The target is a NUDIX hydrolase from Acidimicrobiales.

Target sequence: MRSWLVAGALIEGPSGLLLVSNRRHDGVVDWTTPGGVIDPGESLISGLAREVREETGLEVSEWGELAYEIEVHAPDLGWDLRVEVHRVVAVTGDLVIDDPDGIVTEACYVECELCEDRLGASQPWVKEPLVSWLTNRWSSPQAFRYRVEGSDLNSIEVTSLT

Starting minibinder: MLSDKIQLALFKLFLEYYNLLPAIDDDGDVHIYASVEHKGETLKLHLRYSAEDGAIVTYDENMPEGVIEDLREMAEEAVEAAEANQ

Backbone model:
């Protein structure tokens, strides 16, 4: 019933891929690419640029092409998710790490071979396409599709359809 | 019953924390499913949020207490933020 649009950015530097996290009070963190929800009426690239600026302080000066897209269908849970992950050719500015007063956001470049571990227990549709991109570096956009079945605590299953 | 605004705020958590799976049941309560890796084992937990009881969390044995508290705090903070924007 509910449909969501998310965008992410692949920003590479000399030391690896830029990842961001929301640090919680107990030190548990989730790492992912910079990005977020794209609101209705907002262009995807403008929204993604806004999210990158808010999370990292960087300004994207040149966008590349779409690297991959993800579709997740969770009919028994009542939602669909579409994610577009775009390449970034160039950025300007320096990383800005906010003071932990109220909100702690961390951003750092992670060596590509370490990214899988940094993603931790993230859902398959977050982890698998990014790891595949880092391994294969395709030039034409790829599509990944997932289905989430079940609505019972003990019966929810995620299946790759690709 | 939870308002649409509160339901959406709780539902949106999975878009910020990619290890969460949300759902809304027939009573309008929000369910959030999560799993963590701990000492080589995958442990699961579940939060149900209702207007009557707030956050009720159930979890596998040996779940680290910090994970339980973090999920509860995320849910309560999302609700408080949604209520504050009125």
């Amino acid at each position: 019933m509910r449909s969501w649009l998310v965008a992410g950015a692949l920003i590479e530097g000399p030391s690896g891929l830029l990842l961001v996290s929301n640090r919680r009070h107990d030190g548990v963190v989730d790492w992912t690419t910079p990005g977020g929800v794209i609101d209705p009426g907002e262009s995807l690239i403008s929204g993604l640029a806004r999210e990158v600026r808010e999370e990292t302080g960087l300004e994207v000066s040149e966008w590349g092409e779409l690297a991959y897209e993800i579709e997740v269908h969770a009919p028994d849970l009542g939602w669909d998710l579409r994610v577009e992950v775009h390449r970034v050719v160039a950025v300007t500015g320096d990383l800005v790490i906010d003071d932990p007063d109220g909100i702690v956001t961390e951003a750092c470049y992670v060596e590509c071979e370490l990214c899988e571990d940094r993603l931790g227990a993230s859902q398959p549709w977050v982890k698998e396409p990014l790891v595949s991109w880092l391994t294969n570096r395709w030039s034409s956009p790829q599509a990944f599709r997932y289905r989430v079945e079940g609505s019972d605590l003990n019966s929810i299953e995620v299946t790759s359809l690709t | 019953m939870l308002s649409d605004k509160i339901q959406l705020a709780l539902f949106k958590l999975f878009l910020e924390y990619y290890n969460l799976l949300p759902a809304i049941d027939d009573d309008g309560d929000v369910h959030i499913y999560a799993s963590v890796e701990h000492k080589g084992e995958t442990l699961k937990l579940h939060l149900r949020y209702s207007a009557e009881d707030g956050a009720i969390v159930t979890y596998d044995e040996n779940m680290p207490e910090g994970v339980i508290e973090d999920l509860r705090e995320m849910a309560e903070e999302a609700v408080e933020a949604a209520e504050a924007n009125q």

All structures and outcomes here are computed predictions, not laboratory measurements.

## Round 1: E37Q

In predicted binding, E37Q is neither a gain nor a loss against the reference, the best design so far (here the starting one). On binder strand 2, E37 only grazes target A121, while the uncharged glutamine rests against G120 and A121. Elsewhere, binder D70 loses contact with target R24, which may offset that closer fit. The change is not kept.

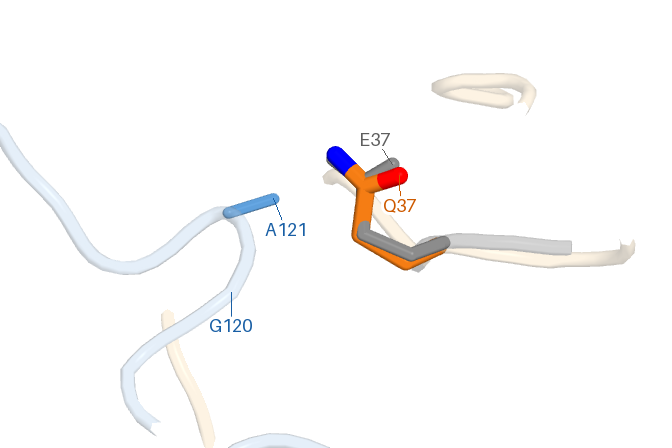
E37Q near target G120 and A121, with the old binder overlaid on the new pose (old side chain gray, new one orange, target residues blue). Dashes in these pictures mark polar contacts in a single prediction; the discussion ignores those that don't recur across predictions.

## Round 2: Y18W

Y18W roughly matches the reference in the prediction. The helix 1 tyrosine lies against target T32 and V126; tryptophan keeps V126 and trades T32 for V6 and V83. The larger ring finds more hydrophobic neighbours without a clear benefit, so Y18 stays.

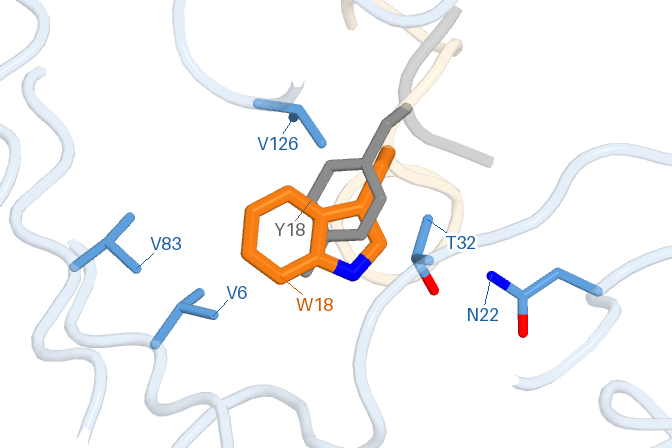
Y18W among target V6, N22, T32, V83 and V126.

## Round 3: E16N

For E16N, the computed verdict is neutral. This helix 1 position goes from brushing target N22 to brushing G36 and V37, and binder D70 again loses target R24. Neither side chain is much involved, which probably explains why removing the charge matters little. The reference stands.

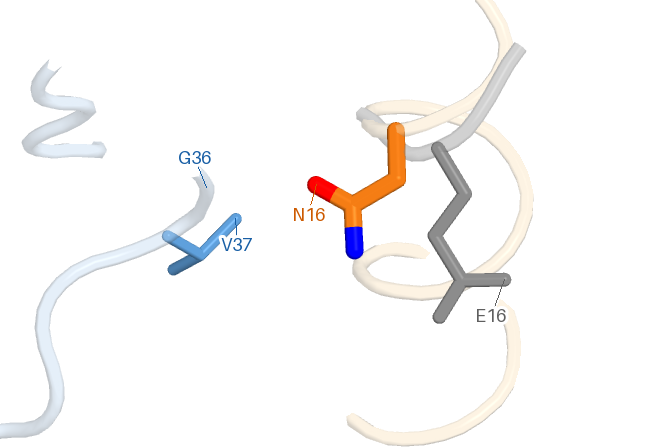
E16N beside target G36 and V37.

## Round 4: K12E/L15N/E77D

K12E/L15N/E77D is predicted to be detrimental to binding. In the reference, L15 on helix 1 sits against target W4 and V37, K12 skims V37, and E77 on helix 2 has no consistent partner. The variant cannot be placed reliably, so its contacts are unknown. A polar asparagine facing that hydrophobic patch is a plausible cause, but no change is tested alone. All are dropped.

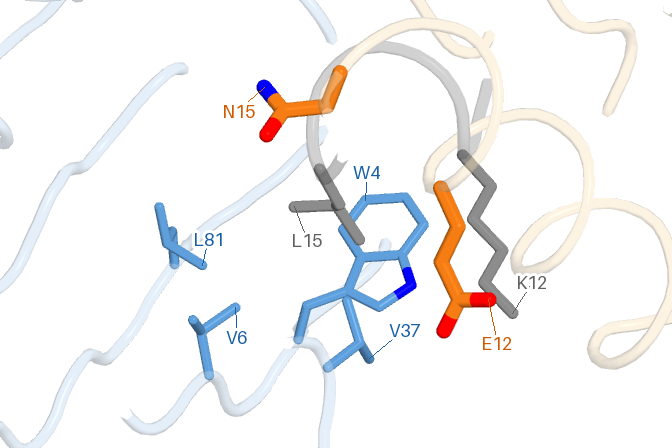
K12E/L15N with target W4, V6, V37 and L81.

## Round 5: F14Y

With F14Y, predicted affinity decreases. F14 on helix 1 leans on target W4, while the tyrosine variant has no dependable pose. Only a hydroxyl is added, so perhaps this spot lacks the room or hydrogen-bond partner it needs. F14 stays.

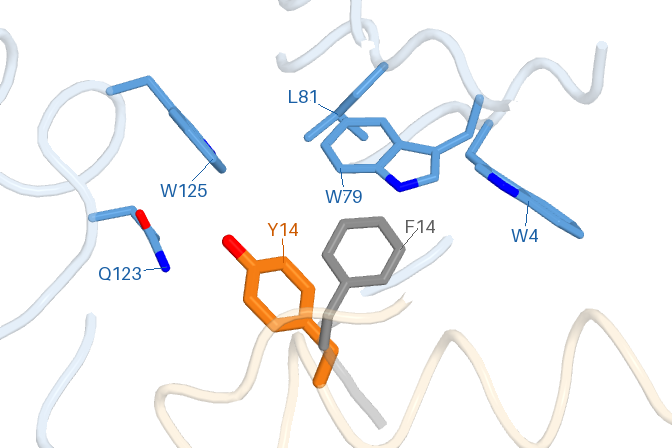
F14Y with target W4, W79, L81, Q123 and W125.

## Round 6: L8F/I24V/H46L

In modelled binding, L8F/I24V/H46L comes out about level with the reference. On helix 1, F8 meets target W4 as the leucine does. On strand 1, I24 grazes target R2 and L77, and the smaller valine only L77. On strand 3, L46 just reaches target L153, where histidine has no lasting contact. Binder Y33 also picks up target L77 and S151, but no clear advantage follows and the set is left behind.

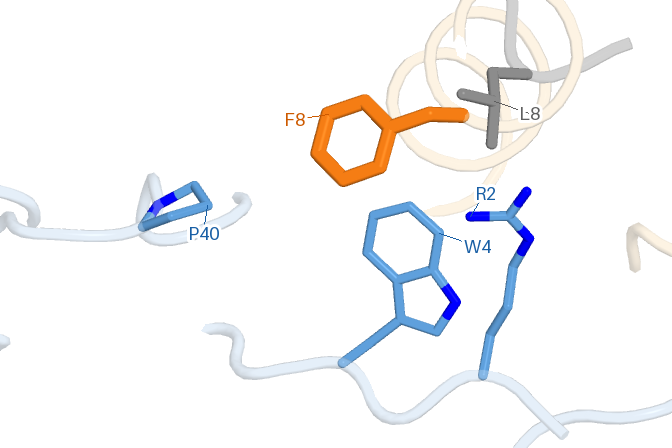
L8F near target R2, W4 and P40.

## Round 7: I24F/A34L/E61D

I24F/A34L/E61D far outperforms the reference in the prediction. Where I24 hardly reaches the target, F24 nestles against target W4 and W79, and its backbone hydrogen-bonds to that of L77. On strand 2, L34 lightly touches target H25 and L153, where alanine has no regular contact. Loop position 61 has no steady partner before or after.

The binder also repositions. Its Y17 and Y18 gain target H25, and its N19 gains target R24. It loses the packing of L15, P22 and D70 against target W4, W79 and R24, respectively.

An aromatic ring suits two tryptophans and may help seat the strand, making I24F the likeliest contributor, though it is not isolated. All three changes enter the new reference.

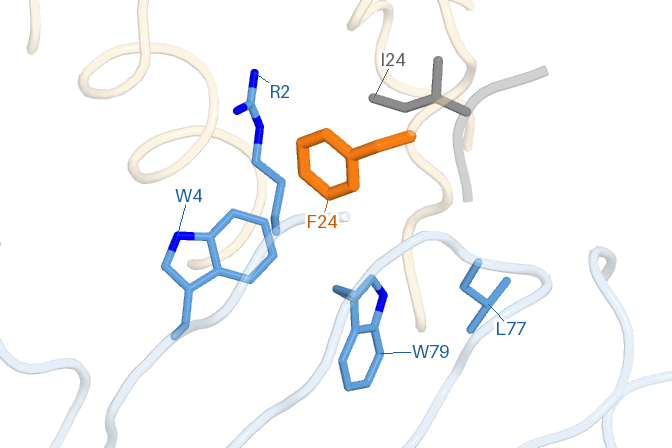
I24F with target R2, W4, L77 and W79.

## Round 8: K12L

The computed verdict on K12L is a gain. In the current pose, both lysine and leucine at this helix 1 position contact target V37. Leucine probably suits that nonpolar partner better because it offers hydrocarbon surface without a charge to keep solvated. Binder L21 loses target L77 along the way, but K12L is carried forward.

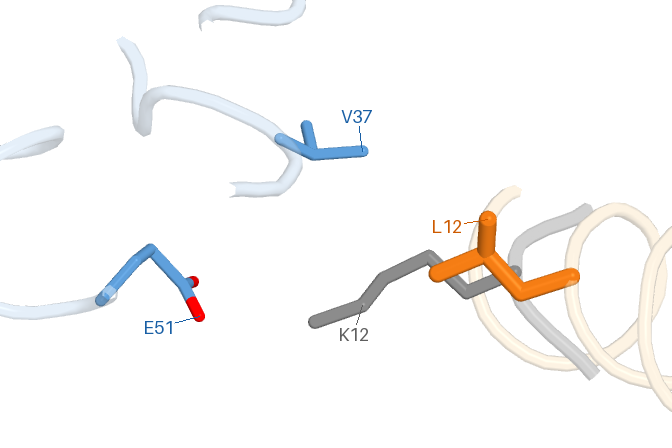
K12L near target V37 and E51.

## Round 9: Q7N

Q7N is expected to be severely detrimental to binding. Q7 on helix 1 both lies against target R2 and hydrogen-bonds to it; with asparagine, no trustworthy pose emerges. The amide is the same but the side chain is a methylene shorter, suggesting that reach matters. Q7 stays.

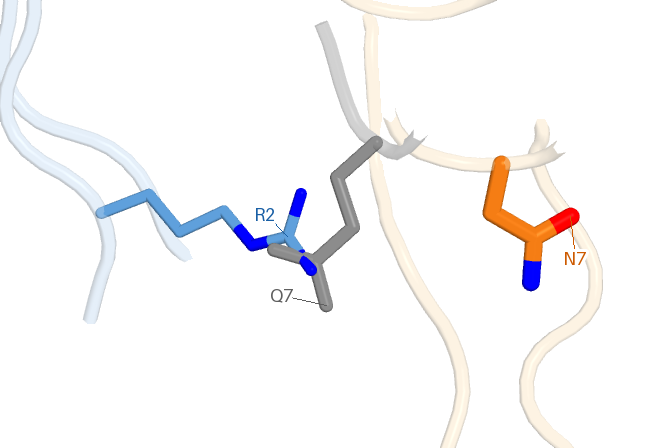
Q7N beside target R2.

## Round 10: N19S/L21Y/G28R

Predicted affinity falls sharply with N19S/L21Y/G28R. In the loop after helix 1, N19 rests on target R24, and serine hydrogen-bonds to it instead. Y21 keeps the leucine's target partners W125 and I156, adds L77 and V148, and hydrogen-bonds to Q123. On strand 2, however, a glycine that skims target R2 becomes an arginine, bringing two positive charges together, and the pose shifts.

Repulsion, lost glycine flexibility or the tyrosine's bulk could each outweigh the added contacts. The set is discarded.

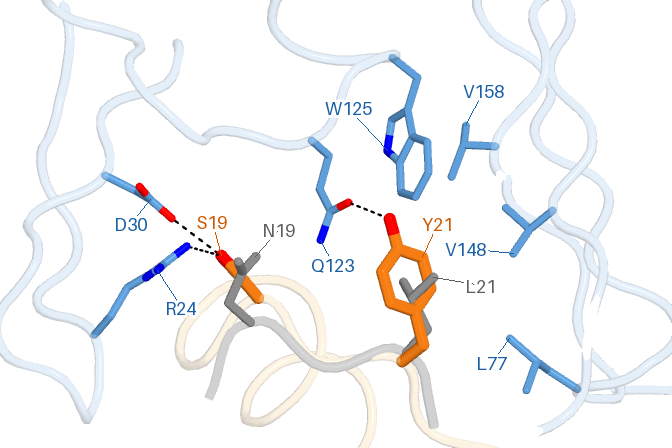
N19S/L21Y with target residues including R24, L77, Q123, W125 and V148.

## Round 11: T42I

In predicted binding, T42I is neither a step forward nor a step back. Neither threonine nor isoleucine at this strand 3 position consistently meets the target, so the extra hydrophobic surface presumably goes unused. T42 stays.

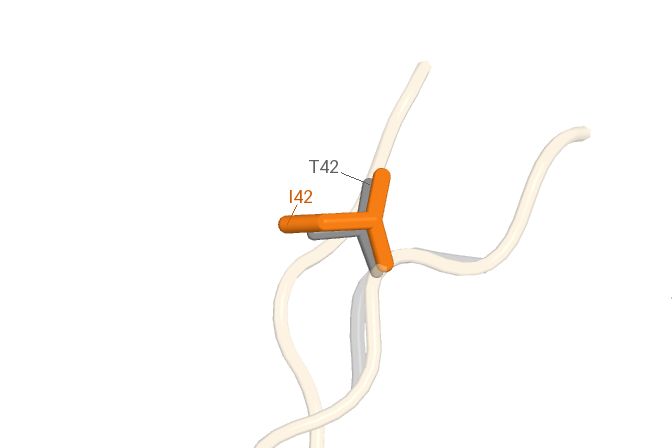
T42I, with no target residue near enough to draw.

## Round 12: Q7D/L12G/L34F

Q7D/L12G/L34F badly underperforms the reference in the prediction. Beforehand, binder Q7 hydrogen-bonds to target R2, L12 covers target V37, and L34 brushes target L153; afterwards, the placement is too uncertain to read. Aspartate could attract arginine, but it is short like asparagine. Glycine removes the side chain facing V37 and tends to destabilize helices. Either could contribute, as could the bulkier F34, and none is kept.

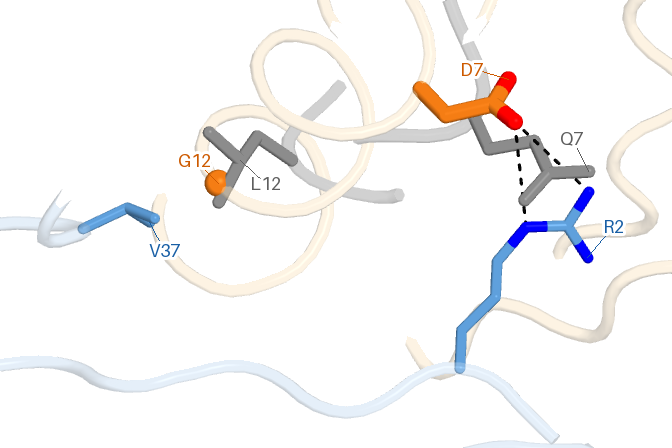
Q7D/L12G with target R2 and V37.

## Round 13: S35R

For S35R, the computed verdict is a large loss. The strand 2 serine lightly touches target L153 and N154, whereas arginine finds no stable partner. The binder shifts, its F11 losing target L81 and its L21 losing target I156. A long, charged side chain may not fit so close to this target loop. S35 stays.

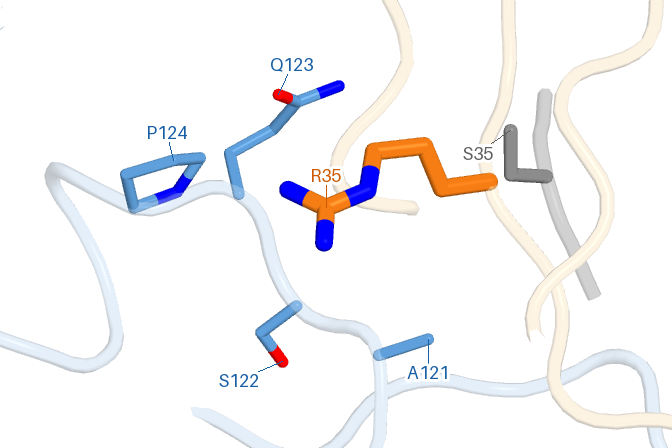
S35R with target A121, S122, Q123 and P124, the old binder overlaid on the new pose.

## Round 14: L15A/L21I/A23V

L15A/L21I/A23V is predicted to be very harmful to binding. In the reference, L15 only grazes target Q123, L21 fits against target W125 and I156, and A23 on strand 1 meets target L77. The variant yields no reliable pose. Isoleucine and valine both branch next to the backbone and may fit poorly here, while alanine removes bulk from helix 1. The effects cannot be separated, and the reference stands.

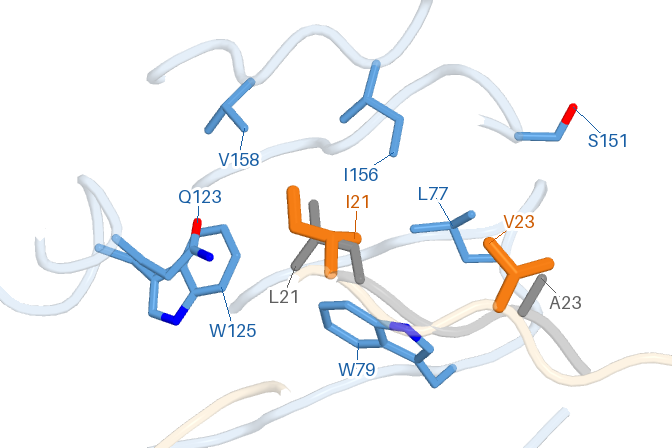
L21I/A23V with target residues including L77, W79, W125 and I156.

## Round 15: L21V

With L21V alone, modelled affinity drops steeply. Leucine reaches target W125 and I156, while valine contacts W79 instead. Both are hydrophobic, so length and shape seem to be what counts at this loop position. L21 stays.

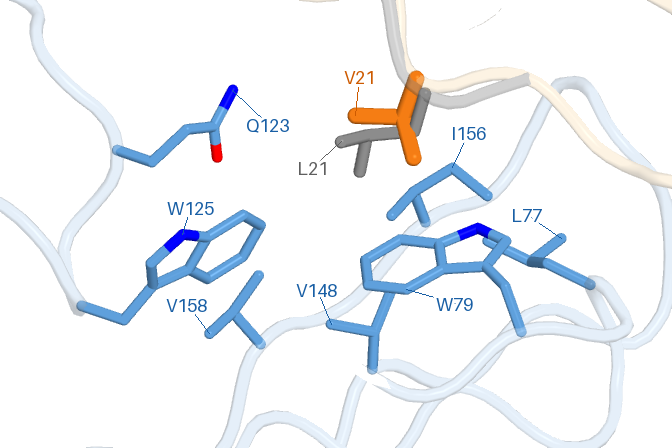
L21V among target residues including W79, W125 and I156.

## Round 16: A78V

In predicted binding, A78V improves on the reference. Neither residue at this helix 2 position makes steady contact with the target. Elsewhere, binder L21 regains target L77, I32 gains target L153 and Y33 gains target S151, while F11 loses target L81. Valine may adjust the binder's internal packing, but the contacts do not establish how it acts. The change is kept.

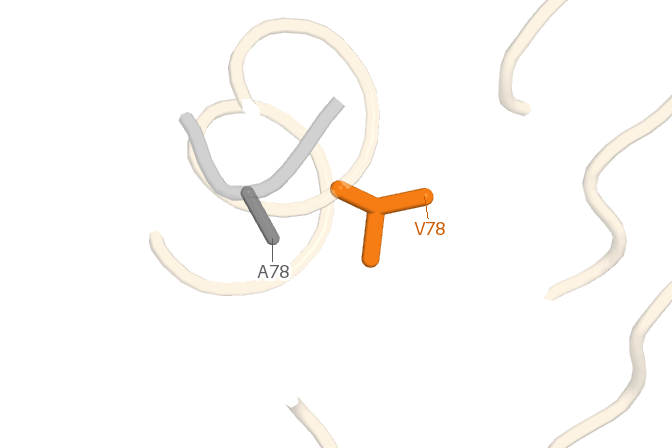
A78V, with the old binder overlaid on the new pose and no target residue close enough to show.

## The final design and what the target wants

The best design overall carries K12L/I24F/A34L/E61D/A78V. It has a confidently modelled interface and is predicted to bind far better than the start.

Final sequence: MLSDKIQLALFLLFLEYYNLLPAFDDDGDVHIYLSVEHKGETLKLHLRYSAEDGAIVTYDDNMPEGVIEDLREMAEEVVEAAEANQ

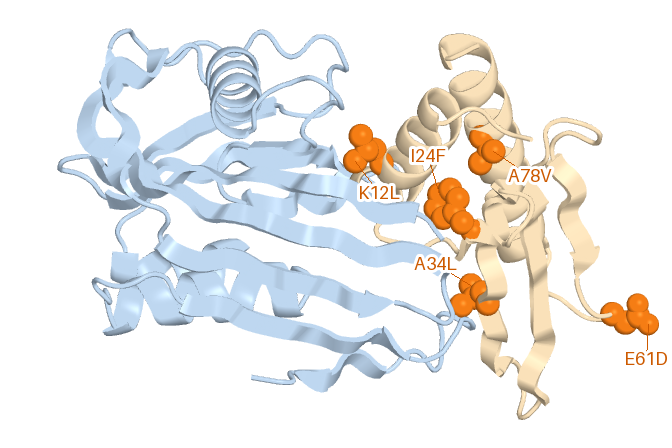
The final complex, with the target pale blue, the binder pale orange and side chains that differ from the start as orange spheres.

The predictions favor hydrophobic cover for target W4, V37 and W79. The binder supplies aromatic F11 and F24 against the tryptophans, L8 against W4 and V37, and L12 against V37. Leucine's advantage over lysine at position 12 is shown alone, whereas F24 arrives in a group. Beside this patch, target R2 takes polar partners: a salt bridge from binder D4 and a hydrogen bond from Q7, where glutamine's length appears important.

They also favor leucine at binder position 21, against target L77, W125 and I156, and a small polar residue at 35, where serine hydrogen-bonds to target D152. Binder L20, I32 and L34 gather around target L153. Backbone hydrogen bonds link binder Y17, P22, F24 and Y33 to target H25, W79, L77 and L153, respectively. Away from the interface, valine is preferred to alanine at binder position 78.

The predictions argue against shortening binder Q7 or L21, adding a hydroxyl to F14 (tried only in the starting design), or placing arginine at 35. Less certainly, since the evidence comes from grouped changes, they disfavor a polar residue at 15, glycine or glutamate at 12, and a positive charge at 28 next to target R2.